# Reading a charged, aromatic surface: redesigning a minibinder for an Ada metal-binding domain

The surface this binder covers is a patchwork. Arginines and a lysine give it positive charge, a phenylalanine, a tyrosine and a tryptophan offer aromatic faces, and polar side chains and exposed loop backbone fill the gaps. It belongs to the Ada DNA repair metal-binding domain-containing protein from Actinomycetes. The binder is a 90-residue helical minibinder.

Target: MTWTLTAADGSTYESPTPGTYGGNRRQGVYGTLSCGVARDQRRRFPETMRAHRVFFADEETASAAGLRPCGSCLPDAYRAWKQRRGQ

Starting binder: GLEEILEKMVRRYGERTVGRMARRIRRVFERLARGEFEELPEALEALDDILVEFFSRTPLSQRDRNAIRVDFAGIKSELEEELERRRERQ

Folding the sequences together gives this model.
């Protein structure tokens, strides 16, 4: 069994292990797999979420792919991201 | 909708605790209604700024923080729905 993950350059690959972070390319945001925002959006917008949902092996990959941390489930990472952008 | 979520938050936590955050959230939706956000990421960032500032200034139990995160998930969903409706009309 394999999982489709997203690499830093945005391409997909098959992995023997599941991803640990999820993201949405339209929103430009990544977060934990248990993030309540992503869960609520999957319930309300199943077709839209399915079209833009991506999974990452780690946080560094999600960030390199151009997504920012979710302020709700990853507040410390979000603050760090804001500070890096302000430089 | 949005006002139901915000009114629930104020009832549960009190105006002193969440009133400013609720007013800031309303202002984000007012800006959206005026067409001040072109893309979803910018509007979501505005909401995330509000939540992160709120948690940094307001000591709460982990249980209460989690409950507020759930309420914020609903708020973000309302924002996305409204932005989609605007795009479909344009």
């Amino acid at each position: 069994m394999t999982w489709t993950l997203t690499a830093a350059d945005g391409s997909t690959y098959e992995s023997p292990t599941p991803g640990t972070y999820g993201g949405n390319r339209r929103q430009g945001v990544y977060g934990t797999l248990s993030c309540g925002v992503a869960r609520d959006q999957r319930r309300r917008f199943p077709e839209t979420m399915r079209a833009h949902r991506v999974f990452f092996a780690d946080e560094e990959t999600a960030s390199a792919a151009g997504l920012r941390p979710c302020g709700s489930c990853l507040p410390d990472a979000y603050r760090a991201w804001k500070q890096r952008r302000g430089q | 909708g949005l006002e139901e979520i915000l009114e629930k938050m104020v009832r549960r936590y009190g105006e002193r605790t969440v009133g400013r955050m609720a007013r800031r959230i309303r202002r984000v939706f007012e800006r959206l209604a005026r067409g001040e956000f072109e893309e979803l990421p910018e509007a979501l960032e505005a909401l995330d700024d509000i939540l992160v500032e709120f948690f940094s200034r307001t000591p709460l139990s982990q249980r209460d923080r989690n409950a507020i995160r759930v309420d914020f998930a609903g708020i973000k969903s309302e924002l996305e729905e409204e932005l989609e409706r605007r795009r479909e009309r344009q």

Two binder helices do the work. Helix 3 runs past target residues Gln27, Arg68, Gly71, Tyr78, Lys82 and Arg85, while helix 4 faces Arg26, Val37, Asp40, Arg44 and Phe45. Every structure here is a model, and every effect on binding is a computed estimate made from those modelled interfaces, not a measurement. Whether any of these designs really binds is unknown.

Each step changes the best design so far, called the baseline.

## 1. L40M

L40M is predicted to leave binding about the same, so the baseline stays. Leu40, on helix 3, rests against target Arg26 and Gln27; Met40 keeps only the Gln27 contact. On helix 4, binder Glu80 also loses its salt bridge with Arg26. One flexible hydrophobic side chain has replaced another of similar size, which may be why so little changes overall.

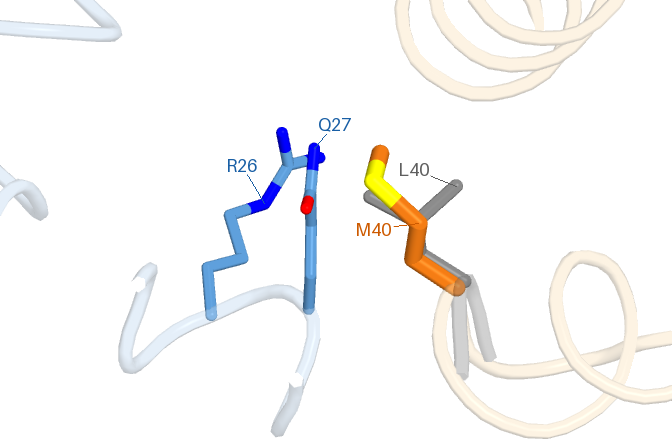
Binder L40M beside target Arg26 and Gln27, with the old side chain gray, the new one orange and the target's residues blue. In every panel, a dashed line is a polar contact in that particular model; the discussion ignores those that don't recur across predictions.

## 2. D49N/E81D

D49N/E81D is predicted to diminish binding sharply, and the baseline is kept. Asp49, on helix 3, hydrogen-bonds to target Tyr78 and forms a salt bridge with Lys82. Glu81, on helix 4, pairs with Arg44 and touches Phe45. The new contacts can't be read reliably. Asn49 has no charge to offer Lys82, and Asp81 is an acid with a shorter reach; either could contribute.

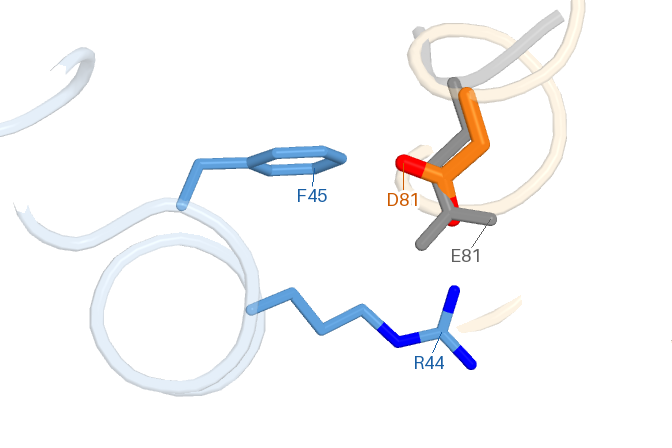
Binder E81D, laid onto the earlier design's pose, near target Arg44 and Phe45.

## 3. D48L/S77M

With D48L/S77M, binding is predicted to fall far below the baseline, which stands. Asp48, on helix 3, forms a salt bridge with target Arg68 and hydrogen-bonds to the backbone of Gly71. Ser77, on helix 4, hydrogen-bonds to Asp40 and lies against Arg44. The model does not settle on a dependable interface for the variant. Both changes swap polar groups for hydrophobic ones, a likely poor match for these partners.

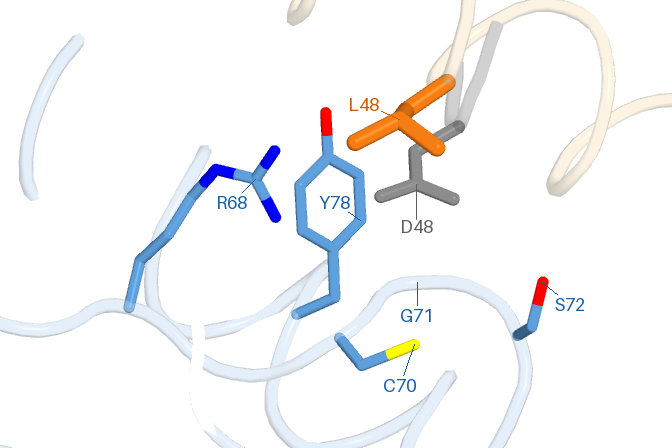
Binder D48L near target Arg68, Cys70, Gly71, Ser72 and Tyr78.

## 4. L44K/S77M/E81F

L44K/S77M/E81F is predicted to cut binding severely; the baseline is unchanged. Leu44, on helix 3, touches target Gln27, while Ser77 and Glu81 sit on helix 4 by Asp40, Arg44 and Phe45. The variant's own contacts remain uncertain. Phe81 could suit Phe45, but it cannot form Glu81's salt bridge with Arg44, a plausible part of the cost.

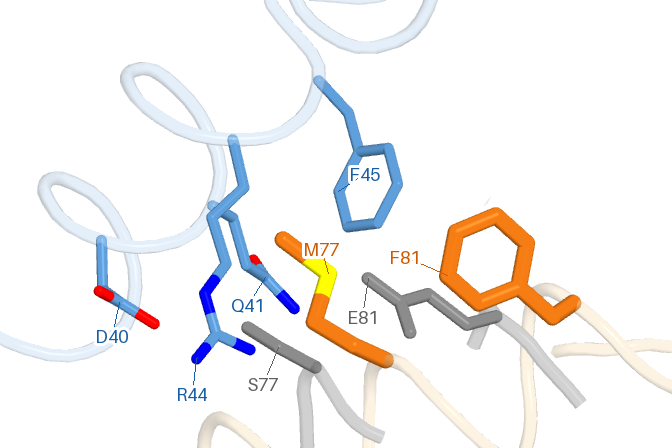
Binder S77M and E81F near target Asp40, Gln41, Arg44 and Phe45.

## 5. D49I/E80L

D49I/E80L is predicted to weaken binding greatly, leaving the baseline in place. Asp49 serves target Tyr78 and Lys82. Glu80, on helix 4, forms a salt bridge with Arg26 and hydrogen-bonds to Gln27 and Gln41. No trustworthy placement emerges for the new side chains. Neither Ile49 nor Leu80 can replace those polar interactions, which probably matters, though the pair cannot say which loss counts more.

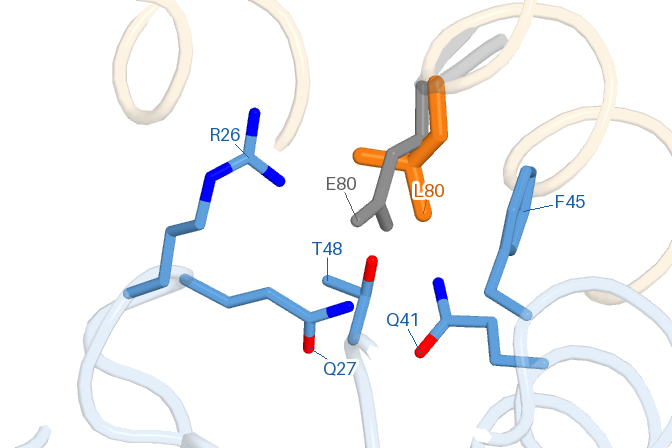
Binder E80L, laid onto the earlier design's pose, near target Arg26, Gln27, Gln41, Phe45 and Thr48.

## 6. D49E/E81F

D49E/E81F is another change predicted to diminish binding by a wide margin, so the baseline holds. Glu49 keeps the negative charge that Asp49 presents to target Lys82, but on a longer side chain. Phe81 gives up the charge that Glu81 presents to Arg44. The resulting interface is too uncertain to interpret closely. Charge at position 49 is evidently not enough to offset whatever the pair costs; the extra length may be part of it.

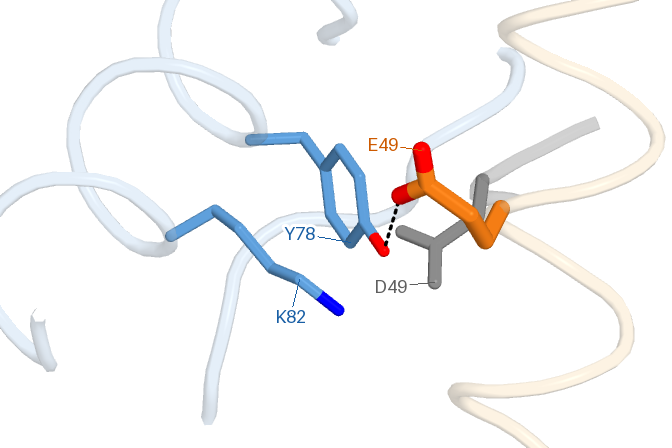
Binder D49E near target Tyr78 and Lys82.

## 7. A22T/D48Y/S77L

A22T/D48Y/S77L is predicted to lower binding drastically, and the baseline remains. Ala22, on helix 2, has no steady target contact. Asp48 and Ser77 are both at the interface, with Asp48 paired to target Arg68 and Ser77 hydrogen-bonded to Asp40. The variant's contacts cannot be assigned with confidence. Tyr48 is polar at its tip but lacks the negative charge that suits Arg68, a likely drawback.

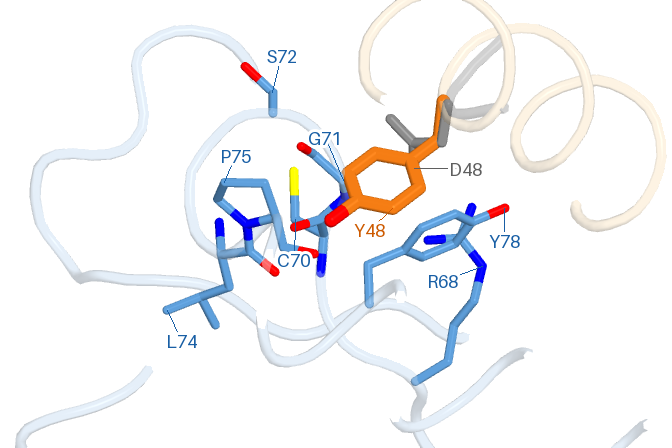
Binder D48Y, laid onto the earlier design's pose, near target Arg68, Cys70, Gly71, Ser72, Leu74, Pro75 and Tyr78.

## 8. E80Y

E80Y is predicted to boost binding, and it becomes the new baseline. Glu80 had a salt bridge with target Arg26 and hydrogen bonds to Gln27 and Gln41. Tyr80 trades them for contact with Phe45 and Thr48, while binder Glu84 stops resting against Arg26 but stays charged beside it. As this is a single change, the gain belongs to it. An aromatic ring plausibly suits Phe45 better than an acid does.

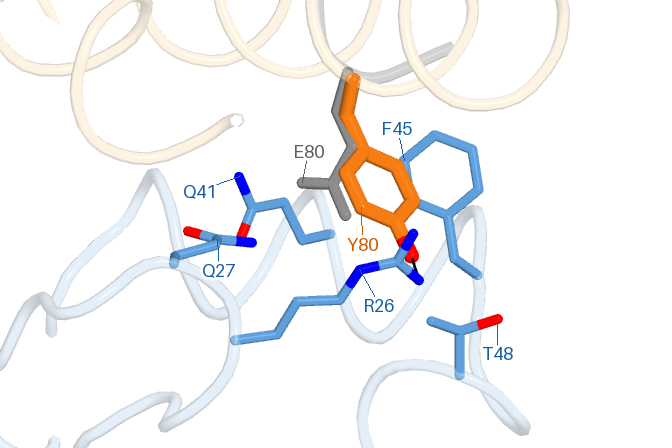
Binder E80Y near target Arg26, Gln27, Gln41, Phe45 and Thr48.

## 9. L40F/D48L/E81Y

L40F/D48L/E81Y is predicted to diminish binding heavily; the E80Y baseline stays. Leu40 touches target Gln27, Asp48 pairs with Arg68, and Glu81 pairs with Arg44. The model offers no firm picture of what replaces these contacts. Two acids facing two arginines are lost at once, which likely hurts, though the effect of Phe40 cannot be separated out.

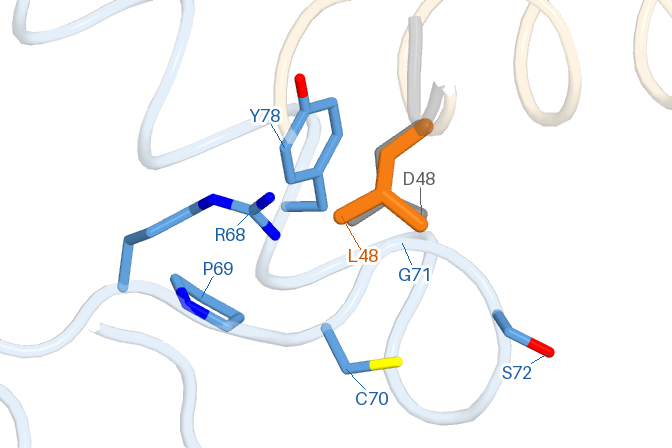
Binder D48L, laid onto the earlier design's pose, near target Arg68, Pro69, Cys70, Gly71, Ser72 and Tyr78.

## 10. A73L

A73L is predicted to diminish binding plainly, so it is not carried forward. Ala73, on helix 4, sits against target Val37. Leu73 contacts Asp40 and Gln41 instead. Nearby, binder Lys76 loses Val37, and Ser77 loses both its hydrogen bond to Asp40 and its contact with Phe45. The larger side chain probably disturbs a close fit that alanine allows.

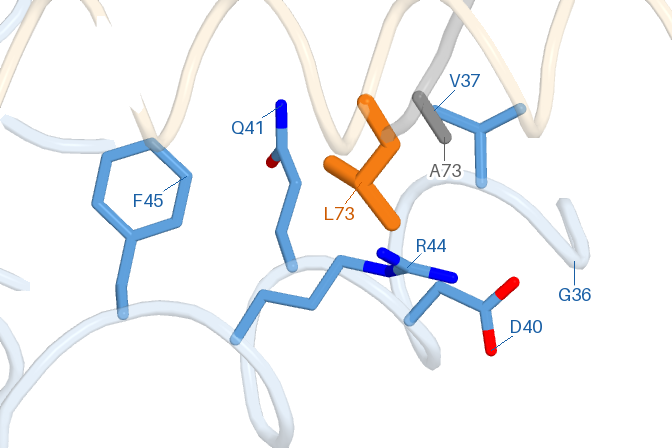
Binder A73L near target Gly36, Val37, Asp40, Gln41, Arg44 and Phe45.

## 11. D48S/G74R

D48S/G74R is predicted to reduce binding drastically, and the baseline is kept. Asp48 holds target Arg68 and the Gly71 backbone; Gly74, on helix 4, only grazes Asp40 and Arg44. The new arrangement is unresolved. Ser48 is small and polar but uncharged, so it cannot keep the salt bridge, while Arg74 brings positive charge near Arg44. Either may contribute.

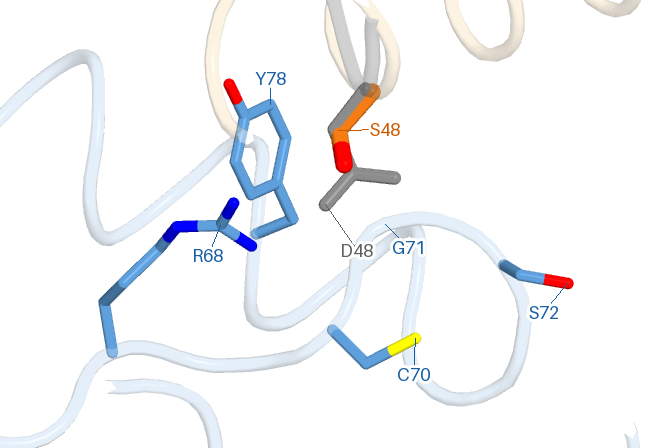
Binder D48S, laid onto the earlier design's pose, near target Arg68, Cys70, Gly71, Ser72 and Tyr78.

## 12. G74E/Y80F/E81R

G74E/Y80F/E81R is predicted to diminish binding, though less severely than many earlier combinations; the baseline stands. Glu74 makes the same glancing contacts as Gly74. Phe80 keeps target Phe45 and Thr48 and adds Met49. Arg81 still touches Phe45 but now puts like charge beside Arg44, and binder Glu78 loses its own salt bridge there. That repulsion is the likeliest problem, though the three changes are not separated.

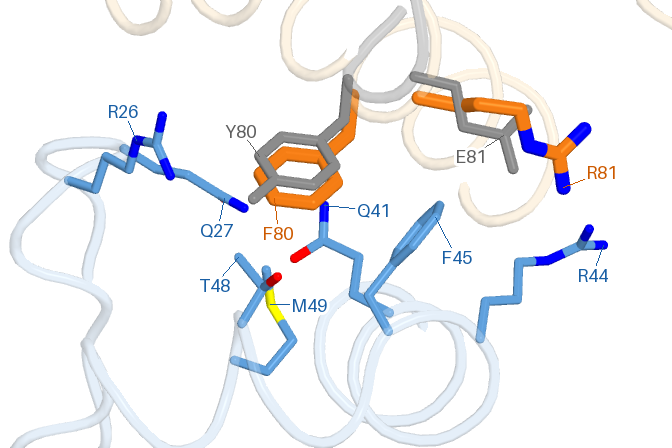
Binder Y80F and E81R near target Arg26, Gln27, Gln41, Arg44, Phe45, Thr48 and Met49.

## 13. L44Q

L44Q is predicted to make no real difference to binding, so the baseline does not move. Gln44 still rests against target Gln27 and adds a hydrogen bond to it. Binder Tyr80 also gains contact with Gln27, while Pro41 loses it. These shifts may roughly cancel, suggesting that this spot tolerates a polar side chain of moderate size.

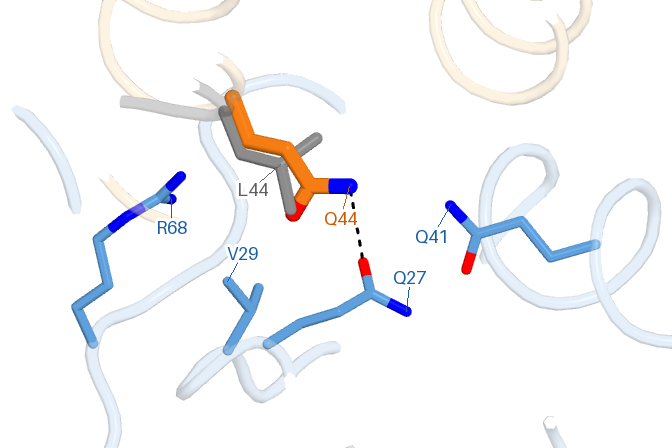
Binder L44Q near target Gln27, Val29, Gln41 and Arg68.

## 14. P41H/S77Q/R87D

P41H/S77Q/R87D is predicted to weaken binding very strongly, and the baseline remains. Pro41, on helix 3, rests on target Gln27; His41 only grazes it. Gln77 keeps Arg44 and Phe45 but drops the hydrogen bond to Asp40. Asp87, on helix 4, removes an arginine that sat near Arg26, yet gains no steady contact. Binder Glu78 also loses Arg44. The lost polar contacts may matter, but they hardly account for so large a drop.

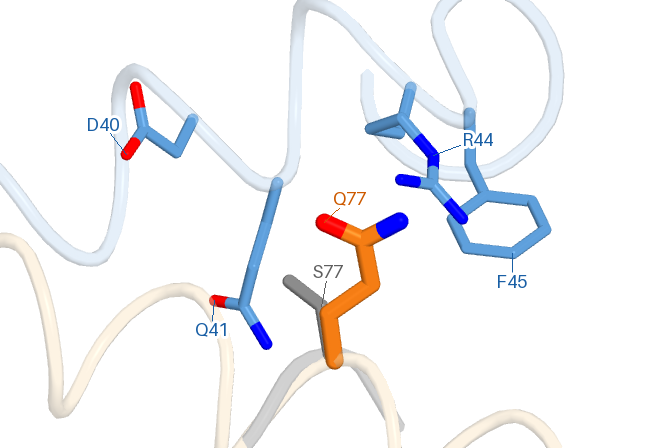
Binder S77Q near target Asp40, Gln41, Arg44 and Phe45.

## 15. V10E/F37L

V10E/F37L is predicted to boost binding and becomes the new baseline. Position 10 is on helix 1 and position 37 on helix 3; neither has a steady target contact before or after. The contacts therefore don't explain the gain, and the two changes can't be ranked against each other.

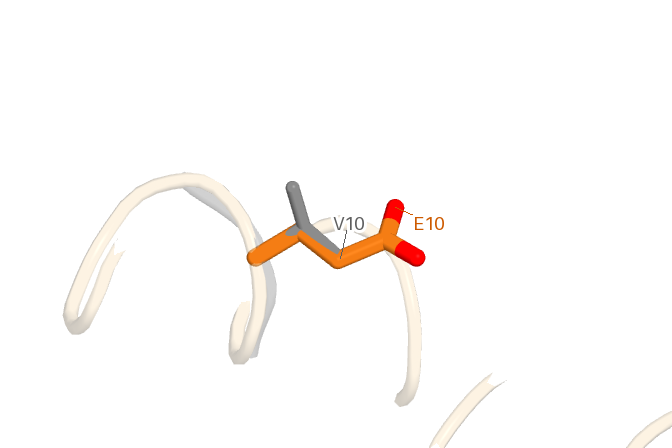
Binder V10E, with no target residue close enough to be drawn.

## 16. E45Q/Y80Q/E84Q

E45Q/Y80Q/E84Q is predicted to diminish binding profoundly, so the baseline stays. Glu45, on helix 3, forms salt bridges with target Lys82 and Arg85; Glu84, on helix 4, has one with Arg26. Tyr80 rests on Phe45, Thr48 and Met49. The variant's interface is poorly defined. Glutamine is polar but neither charged nor aromatic, so it probably replaces none of the three well.

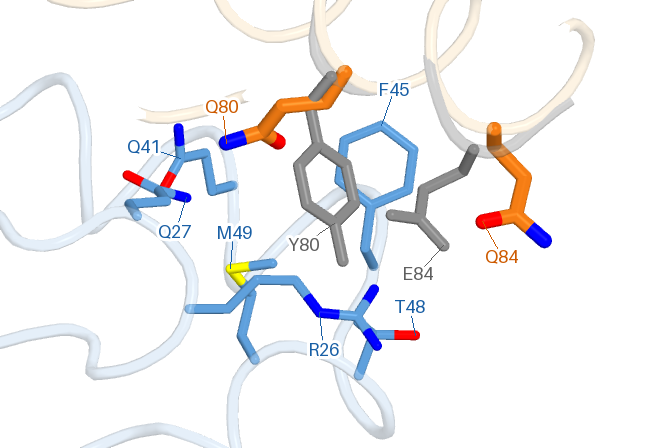
Binder Y80Q and E84Q, laid onto the earlier design's pose, near target Arg26, Gln27, Gln41, Phe45, Thr48 and Met49.

## 17. A33S/G35M/F72V

A33S/G35M/F72V is predicted to boost binding, and it is the baseline from here. The changes lie on helix 2, in a loop and on helix 4, all without steady target contacts. Elsewhere, binder Leu37 now touches target Arg26, and Tyr80 gains contact with Arg26 and a hydrogen bond to Asn24 while losing Met49. Arg87 no longer sits close to Arg26. Any benefit is presumably indirect, and no single change can claim it.

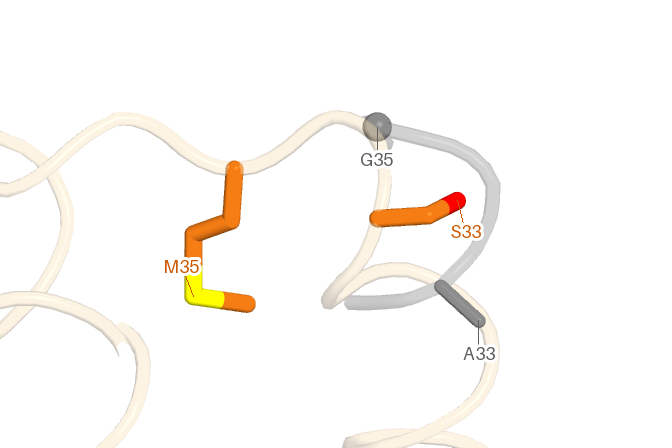
Binder A33S and G35M, with no target residue close enough to be drawn.

## 18. P41W/L44F

P41W/L44F is predicted to diminish binding very markedly, and the baseline is retained. Trp41 touches target Arg26 as well as Gln27, but Phe44 only grazes Gln27, Gln41 and Arg68. Binder Leu37 loses Arg26, Leu40 loses Gln27, and Ser77 loses Phe45. Two bulky aromatics probably crowd their neighbors here, though which one does more harm is unclear.

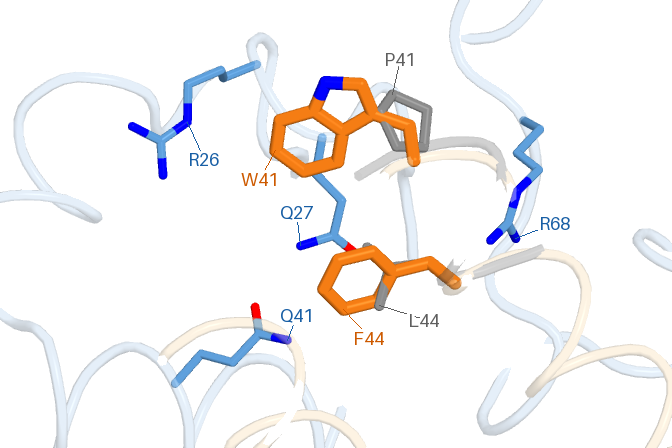
Binder P41W and L44F near target Arg26, Gln27, Gln41 and Arg68.

## The final design

The best design overall is the step 17 baseline, carrying E80Y, V10E/F37L and A33S/G35M/F72V. It is predicted to bind far better than the starting design, with a confidently modelled interface.

Final binder: GLEEILEKMERRYGERTVGRMARRIRRVFERLSRMELEELPEALEALDDILVEFFSRTPLSQRDRNAIRVDVAGIKSELYEELERRRERQ

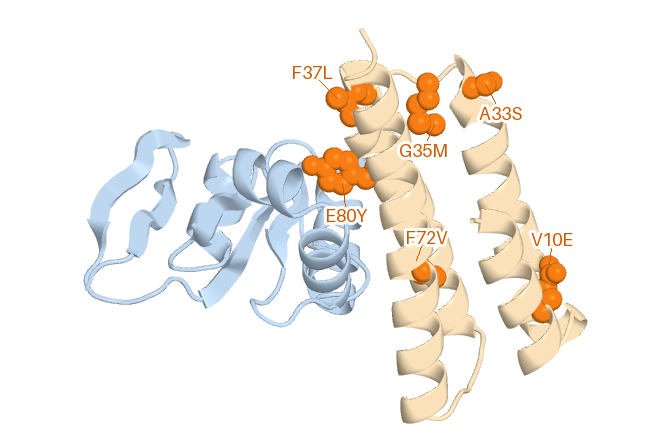
The whole final complex, with the target pale blue, the binder pale orange and the side chains that differ from the start shown as orange spheres.

## What this target wants from a binder

The predictions favor acids on helix 3 facing the target's positive charges. Asp48 serves Arg68 and the Gly71 backbone, Asp49 serves Tyr78 and Lys82, and Glu45 serves Lys82 and Arg85. Every replacement tried at these positions is predicted to be costly, including the longer acid at 49, but always alongside other changes, so the evidence is suggestive rather than isolated.

On helix 4, position 80 favors tyrosine, the clearest single lesson, since that change was made alone. Phenylalanine and glutamine there came only in weaker combinations. Position 81 favors glutamate, near Arg44 and Phe45, and position 84 probably does too, near Arg26. Small residues suit the tighter spots: alanine at 73, where leucine alone is predicted to hurt, and probably serine at 77.

The part of helix 3 near Gln27 is more forgiving. Methionine at 40 and glutamine at 44 are each predicted to be nearly neutral, but bulky aromatics at 40, 41 and 44 appear only in combinations that fare badly.

What to avoid, then, is hydrophobic or positively charged side chains where acids meet arginine or lysine, and added bulk where helix 4 sits close. Positions away from the interface deserve attention too: two sets of changes there are predicted to help, for reasons the contacts leave open.